User: The target is a PH domain-containing protein from Rotaria.

Target sequence: MSNVTSATRMISTNRNIRQRCQLKYSKYGIFNWDKWTEYDCIFCSFIDVNGIQQNQLELHSKYNIHEPNGKIIDLRKLRSVTSIHGDINKNEPKNIIILKINGKRHRFGFDNIYEYNQWKTLLDGVYNSSWDLINKDRPDENTTVNMLYESATGM

Starting binder: VTIAERDARELAQLRREINELRRLIREAKRSGASGGEISLLERLYRNAVSNYRLIQKWYAKEKQ

Co-folded model of the target and the binder:
């Protein structure tokens, strides 16, 4: 009992690092988007208390000493993954991924198209794989597909 | 703190955790712990080694 408890407190061992890049991040605040800030972003997975693999993002900044483990973004309630082009006149990153998570919005900006494509693929994968666990809360854009699926399998 | 300095700190931490996990696995096997306990410890060990190898590779590039 104590050996397993001791091992699970080793934060570095419970997470499985999958991807990393330098990117710009902006969170939607109370009235508007925060300014773009550069972070070292790590995509990793971990095993939750129920033994289920979950995904998270870690945002590490060299200037923020108040969050020594970085800012954590839990991806369990990821509701949408969308892409837009940045506004050149506002000096925004060229490729922006927007995540909607439990009522909060997060923007991730990429100057490198290959990194953007890798991260879009990863985040689309998280969105698709989490759907079966939360399909009753699924946004309207997928409601018809779920109804057809349930009709085909249960009727 | 630079990215390289943070990576170096994490490598040192992972080395310590890997060593401790090897000790815990040996003790669990010697003491007859359940297959489930041993399997969890071994999974954590594999995660730590995998993380170590990735960060080690990134750290080498950061120094160049």
């Amino acid at each position: 009992m104590s050996n397993v408890t001791s091992a699970t407190r080793m934060i570095s061992t419970n997470r499985n690092i999958r991807q990393r890049c330098q990117l710009k991040y902006s969170k939607y605040g109370i009235f508007n988007w925060d300014k773009w800030t550069e972070y070292d972003c790590i995509f990793c997975s971990f095993i939750d208390v129920n033994g289920i693999q979950q995904n998270q993002l870690e945002l590490h900044s060299k200037y923020n000493i108040h969050e020594p483990n970085g800012k954590i973004i839990d991806l369990r309630k990821l509701r949408s993954v969308t892409s837009i082009h940045g506004d050149i006149n506002k000096n925004e990153p060229k490729n922006i991924i927007i995540l909607k998570i439990n009522g909060k919005r997060h923007r991730f900006g990429f100057d490198n198209i290959y990194e953007y494509n890798q991260w879009k693929t990863l985040l689309d994968g998280v969105y698709n794989s989490s759907w079966d666990l939360i399909n009753k809360d699924r946004p309207d854009e997928n409601t018809t597909v779920n109804m057809l699926y349930e009709s085909a399998t249960g009727m | 703190v630079t990215i390289a300095e943070r990576d170096a700190r994490e490598l040192a931490q992972l080395r310590r955790e890997i060593n401790e996990l090897r000790r815990l696995i040996r003790e669990a096997k010697r003491s007859g712990a359940s297959g489930g306990e041993i399997s969890l410890l071994e999974r954590l060990y594999r995660n730590a080694v995998s993380n170590y190898r990735l960060i080690q590779k990134w750290y080498a590039k950061e120094k160049q």

Model: All structures and binding outcomes here are computed predictions, not measurements.

User: Would E37M tighten or loosen the binder's grip on the target?

Model: Neither, the predictions suggest. In the binder's second helix, E37 packs against target V4 and hydrogen-bonds to the backbone of target M1. Methionine loses that bond but keeps the packing, which may be what matters here. The starting design remains the running best.

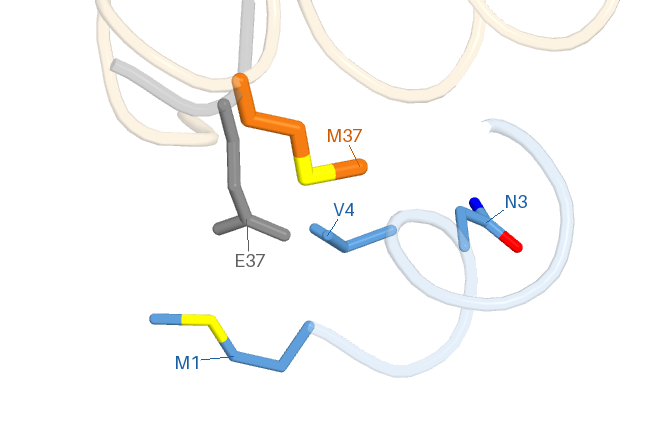
E37M beside target M1, N3 and V4, with the old side chain gray, the new one orange and target residues blue. Each close-up shows one of several predicted models, with close polar atoms joined by dashes; some don't hold up in repeat predictions, and the text doesn't count them.

User: Tell me what E17V does to affinity.

Model: It leaves predicted affinity about unchanged. Valine in this first-helix position rests on target M10 and T13, as glutamate does. The pose shifts, trading contacts with target S12, M1 and V4 for others with E141 and T144. The substitution is not kept.

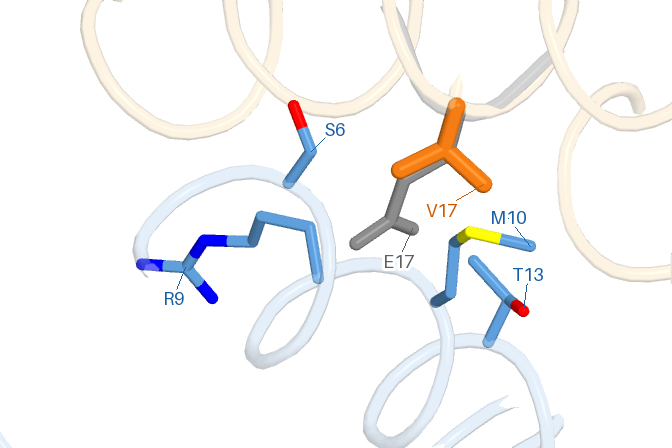
E17V with target R9, M10 and T13, the old binder laid onto the new pose.

User: If the L54Y mutant were made, would it lose grip?

Model: No, its modelled grip would tighten. L54, in the second helix, touches only target I17. Tyrosine keeps that contact, extends along the target strand to Q19 and R20, and hydrogen-bonds to the R20 backbone. A larger ring with a polar tip seems to suit this surface. L54Y becomes the running best.

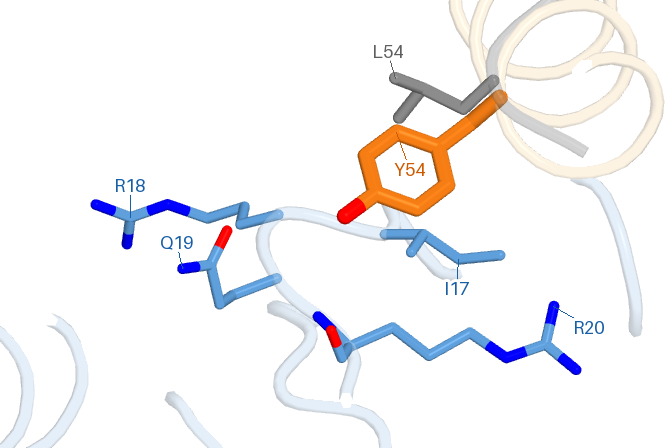
L54Y alongside target I17, Q19 and R20.

User: For L14M, which way does binding move?

Model: Steeply downward in the prediction. L14, in the first helix, lies against target S12, whereas the methionine mutant has no reliable pose. Leucine's compact, branched shape may matter, but there are no trustworthy new contacts to confirm that.

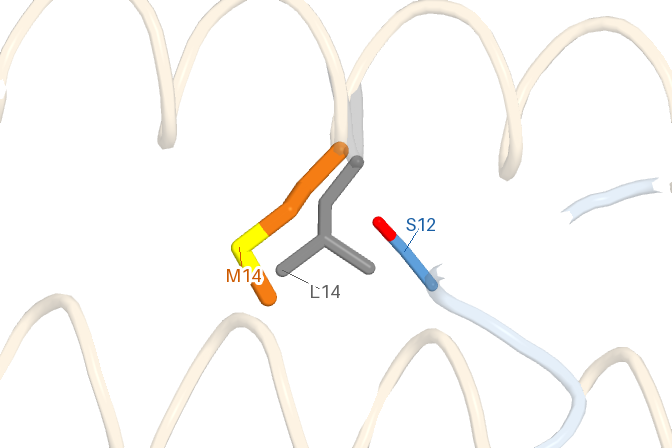
L14M near target S12, the mutant laid onto the earlier design's pose.

User: What happens to affinity when I3Y is introduced?

Model: Predicted affinity falls. I3, near the start of the first helix, packs against target D40 and K62. Tyrosine keeps both, adds target Q22 and hydrogen-bonds to the D40 backbone. These gains don't explain the decline, so extra contacts alone are a poor guide.

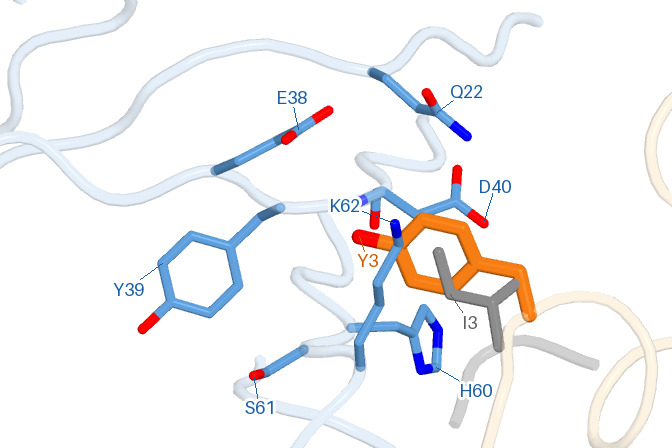
I3Y among target Q22, D40 and K62.

User: Is E17I beneficial, detrimental or neutral?

Model: Detrimental, as modelled. In the running best, E17 touches target M10, S12 and T13, but isoleucine keeps only T13. The pose shifts, and binder E20 and L24 lose hold of target M10 and N3. Since valine is tolerated on the starting design, the trouble may be isoleucine's extra bulk more than its nonpolar character.

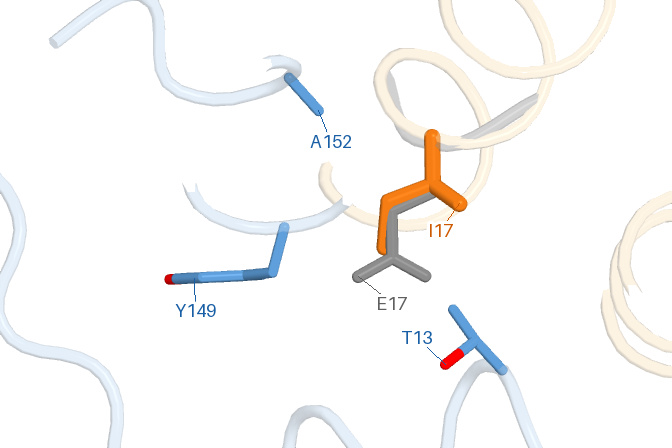
E17I with target T13, Y149 and A152, the old binder laid onto the new pose.

User: Would R6Y tighten or loosen the grip?

Model: Loosen it greatly, by prediction. R6, in the first helix, packs against target H60, and in the starting design also forms a salt bridge with target D40. With tyrosine, no convincing pose emerges. A rigid, uncharged ring is probably a poor replacement for arginine's flexible, charged side chain.

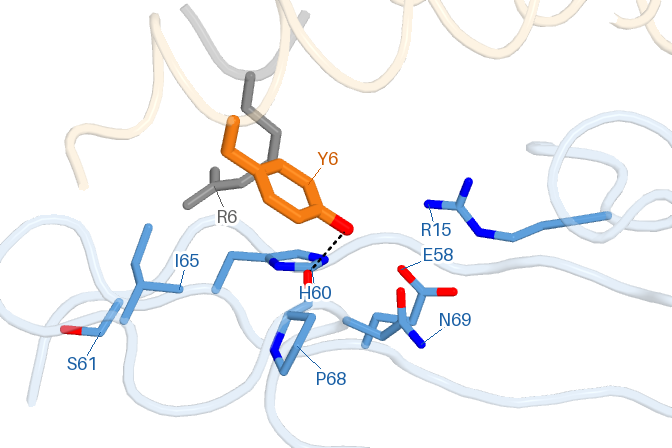
R6Y near target R15, H60 and S61.

User: Tell me what R6K does to affinity.

Model: It lowers predicted affinity. Lysine exchanges the packing on target H60 for a hydrogen bond to the target S61 backbone. Binder L40 and L44 gain contacts, while L14 and E17 lose some. Positive charge alone appears insufficient, which points to arginine's flat guanidinium group. R6 stays.

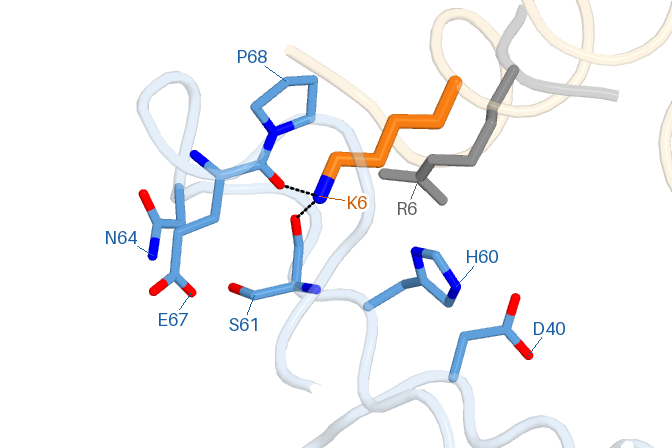
R6K near target D40, H60 and S61.

User: If the L44P mutant were made, would it lose grip?

Model: Yes, its grip is expected to loosen. L44, midway along the second helix, sits against target A7, while proline only grazes target T13. Binder L24 also loses its backbone hydrogen bond with target N3. Proline has little reach and lacks the amide hydrogen a helix needs, and either could contribute.

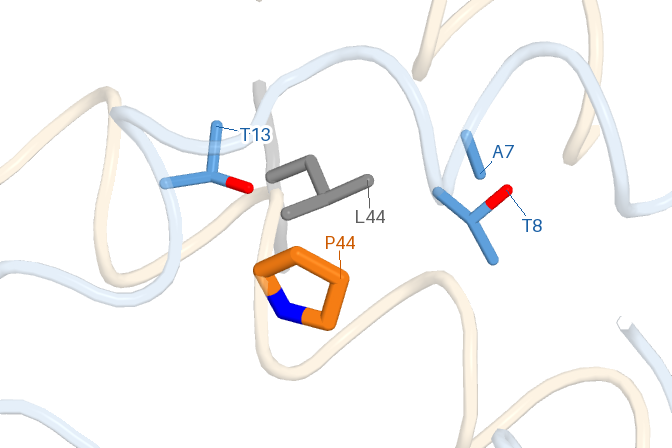
L44P facing target A7, T8 and T13.

User: For E17D, which way does binding move?

Model: Upward: predicted binding improves. Aspartate gives up glutamate's contacts with target S12 and T13, stays on M10 and forms a salt bridge with target R9. The shorter side chain may place its charge better, a pairing neither valine nor isoleucine can offer. That bridge is absent from the final model, however, so the explanation is tentative. The running best is now L54Y/E17D.

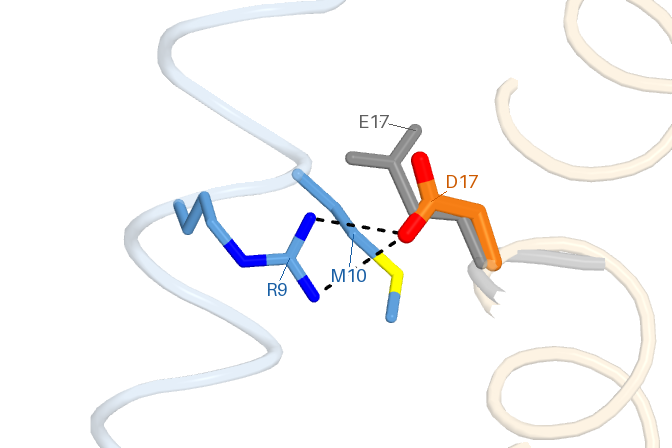
E17D with target R9 and M10, the old binder laid onto the new pose.

User: What happens to affinity when I55Y is introduced?

Model: Computed affinity falls sharply. I55, in the second helix, makes a nonpolar contact with target I17, and the tyrosine mutant cannot be placed with confidence. The ring may be too large here, even though it suits neighboring position 54.

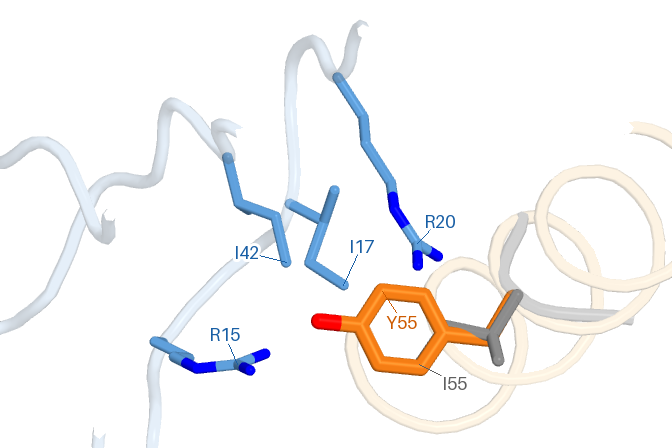
I55Y near target R15, I17 and R20, the mutant laid onto the earlier design's pose.

User: Choose one label for N47Q: beneficial, detrimental or neutral.

Model: Strongly detrimental, in the prediction. N47, in the second helix, only brushes target N14, R15 and N16. Glutamine carries the same amide one carbon farther out and hydrogen-bonds to N14. The contacts don't account for so large a drop.

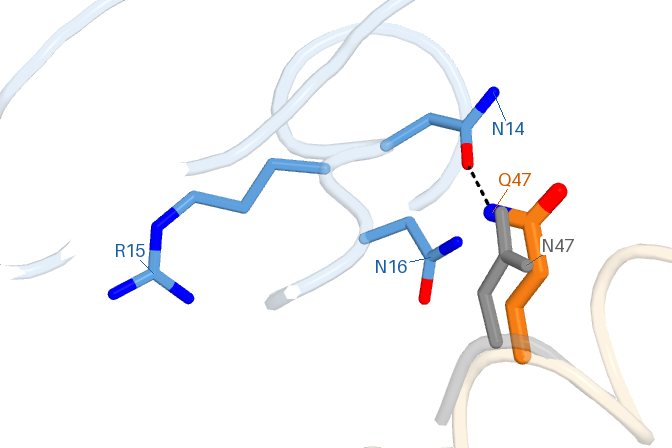
N47Q beside target N14, R15 and N16.

User: Would L44R tighten or loosen the grip?

Model: Tighten it, as predicted. In the current running best, L44 packs against target N14. Arginine lies along target A7, T13 and N14, hydrogen-bonding to T13, N14 and the backbones of A7 and M10. Binder L24 also regains its bond with target N3. Arginine's reach and hydrogen-bond donors, which leucine and proline lack, likely suit this polar stretch of target helix. The running best becomes L54Y/E17D/L44R.

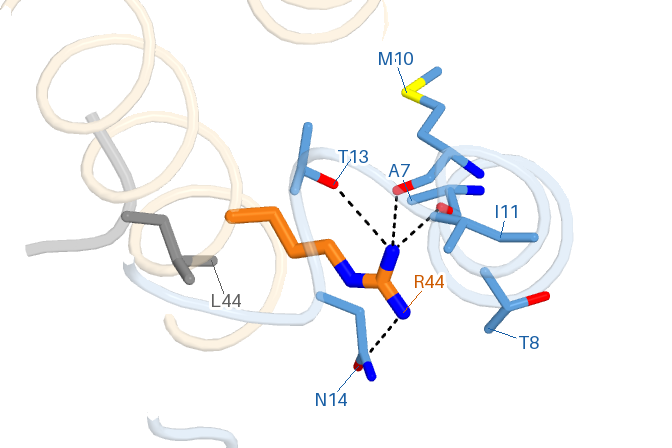
L44R with target A7, M10, T13 and N14.

User: Tell me what E27D does to affinity.

Model: It leaves modelled affinity about the same. Late in the first helix, either acid makes only glancing contact with target N3, so length probably matters little. Binder I3 loses its packing on target D40 at no evident cost. The substitution is not carried forward.

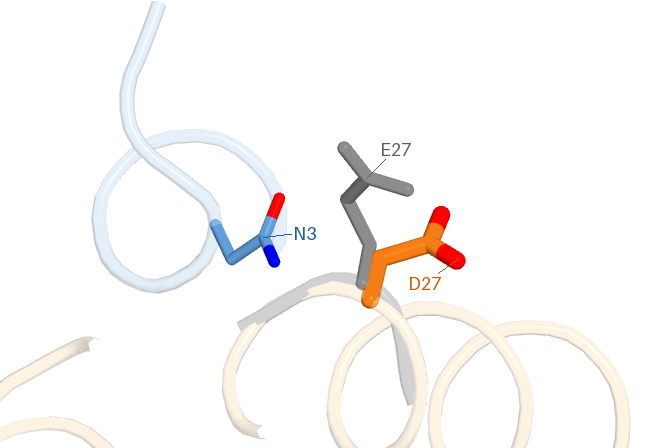
E27D near target N3.

User: If the E37K mutant were made, would it lose grip?

Model: Yes, its predicted grip would loosen. E37 rests on target V4, but lysine finds no lasting contact. Binder D17, E20 and L21 also come away from target M10. Methionine's earlier result suggests that the negative charge is dispensable, so the positive charge or lost packing is the likelier cause.

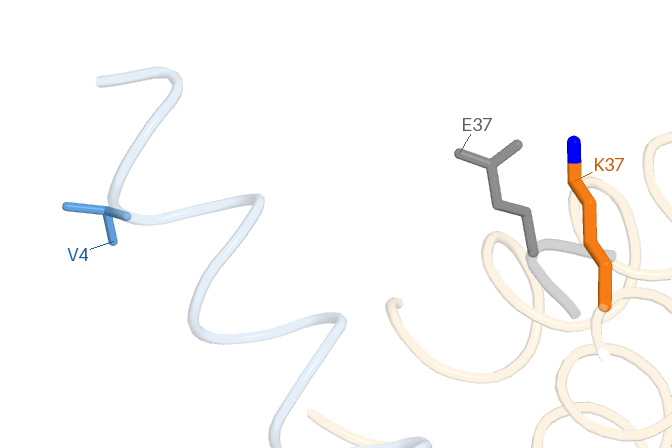
E37K near target V4.

User: For Y54H, which way does binding move?

Model: Downward, according to the model. Here Y54 covers target I17, Q19 and R20, hydrogen-bonding to Q19 and the R20 backbone. Histidine merely skims I17. Like the original leucine, it seems too short to span the strand, so Y54 stays.

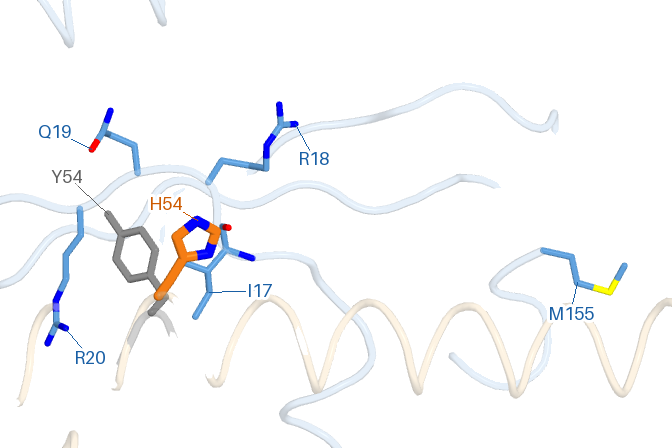
Y54H alongside target I17, Q19 and R20.

User: What happens to affinity when E37R is introduced?

Model: Expected affinity falls. Arginine loses glutamate's packing on target V4 and settles on no other partner, while binder L24 parts from target N3. This echoes lysine: both basic residues lose V4, whereas the tolerated methionine keeps it.

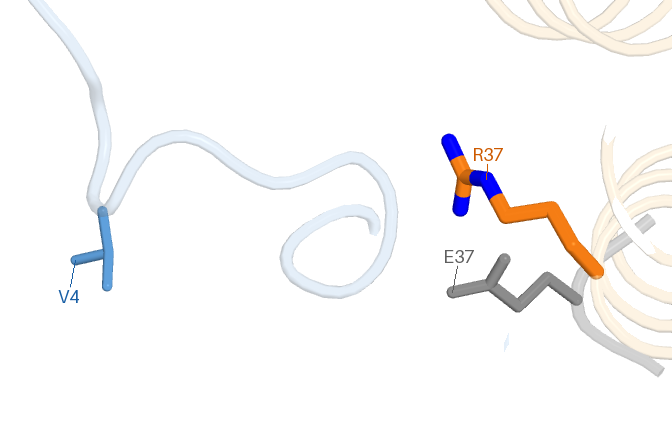
E37R near target V4.

User: Which design is best overall?

Model: E17D/L44R/L54Y, which has a confidently modelled interface and is predicted to bind far better than the starting design.

Its sequence: VTIAERDARELAQLRRDINELRRLIREAKRSGASGGEISLLERRYRNAVSNYRYIQKWYAKEKQ

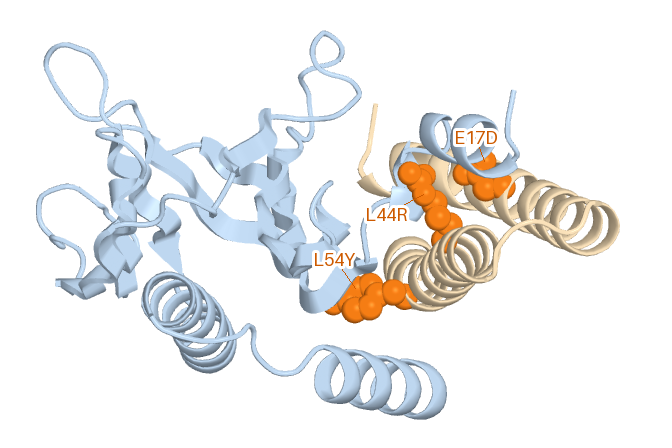
The final complex, with the target pale blue, the binder pale orange and the side chains that differ from the start as orange spheres.

User: What does this target want from a binder?

Model: The predictions favor two helices covering the target's N-terminal helical region and the strand after it. At binder position 44 they favor arginine, hydrogen-bonding along target A7 to N14. At 54 they favor tyrosine, spanning target I17 to R20, and at 17 a short acid near target R9 and M10.

They also favor keeping binder R6 by target D40 and H60, N47 by target T13 and N16, and the aliphatic I3, L14 and I55 against target K62, S12 and I17, respectively. Position 37 seems to need a side chain that stays on target V4. In the final model, binder D7 and E62 pair with target R20, E10 pairs with target R15, and N51 bonds to the target backbone, though no mutant tests these.

The predictions argue against tyrosine at 3, 6 or 55, isoleucine at 17, basic residues at 37, proline at 44 and histidine at 54. Even the conservative-looking R6K, L14M and N47Q weaken modelled binding, so exact length and shape appear to matter as much as chemical class.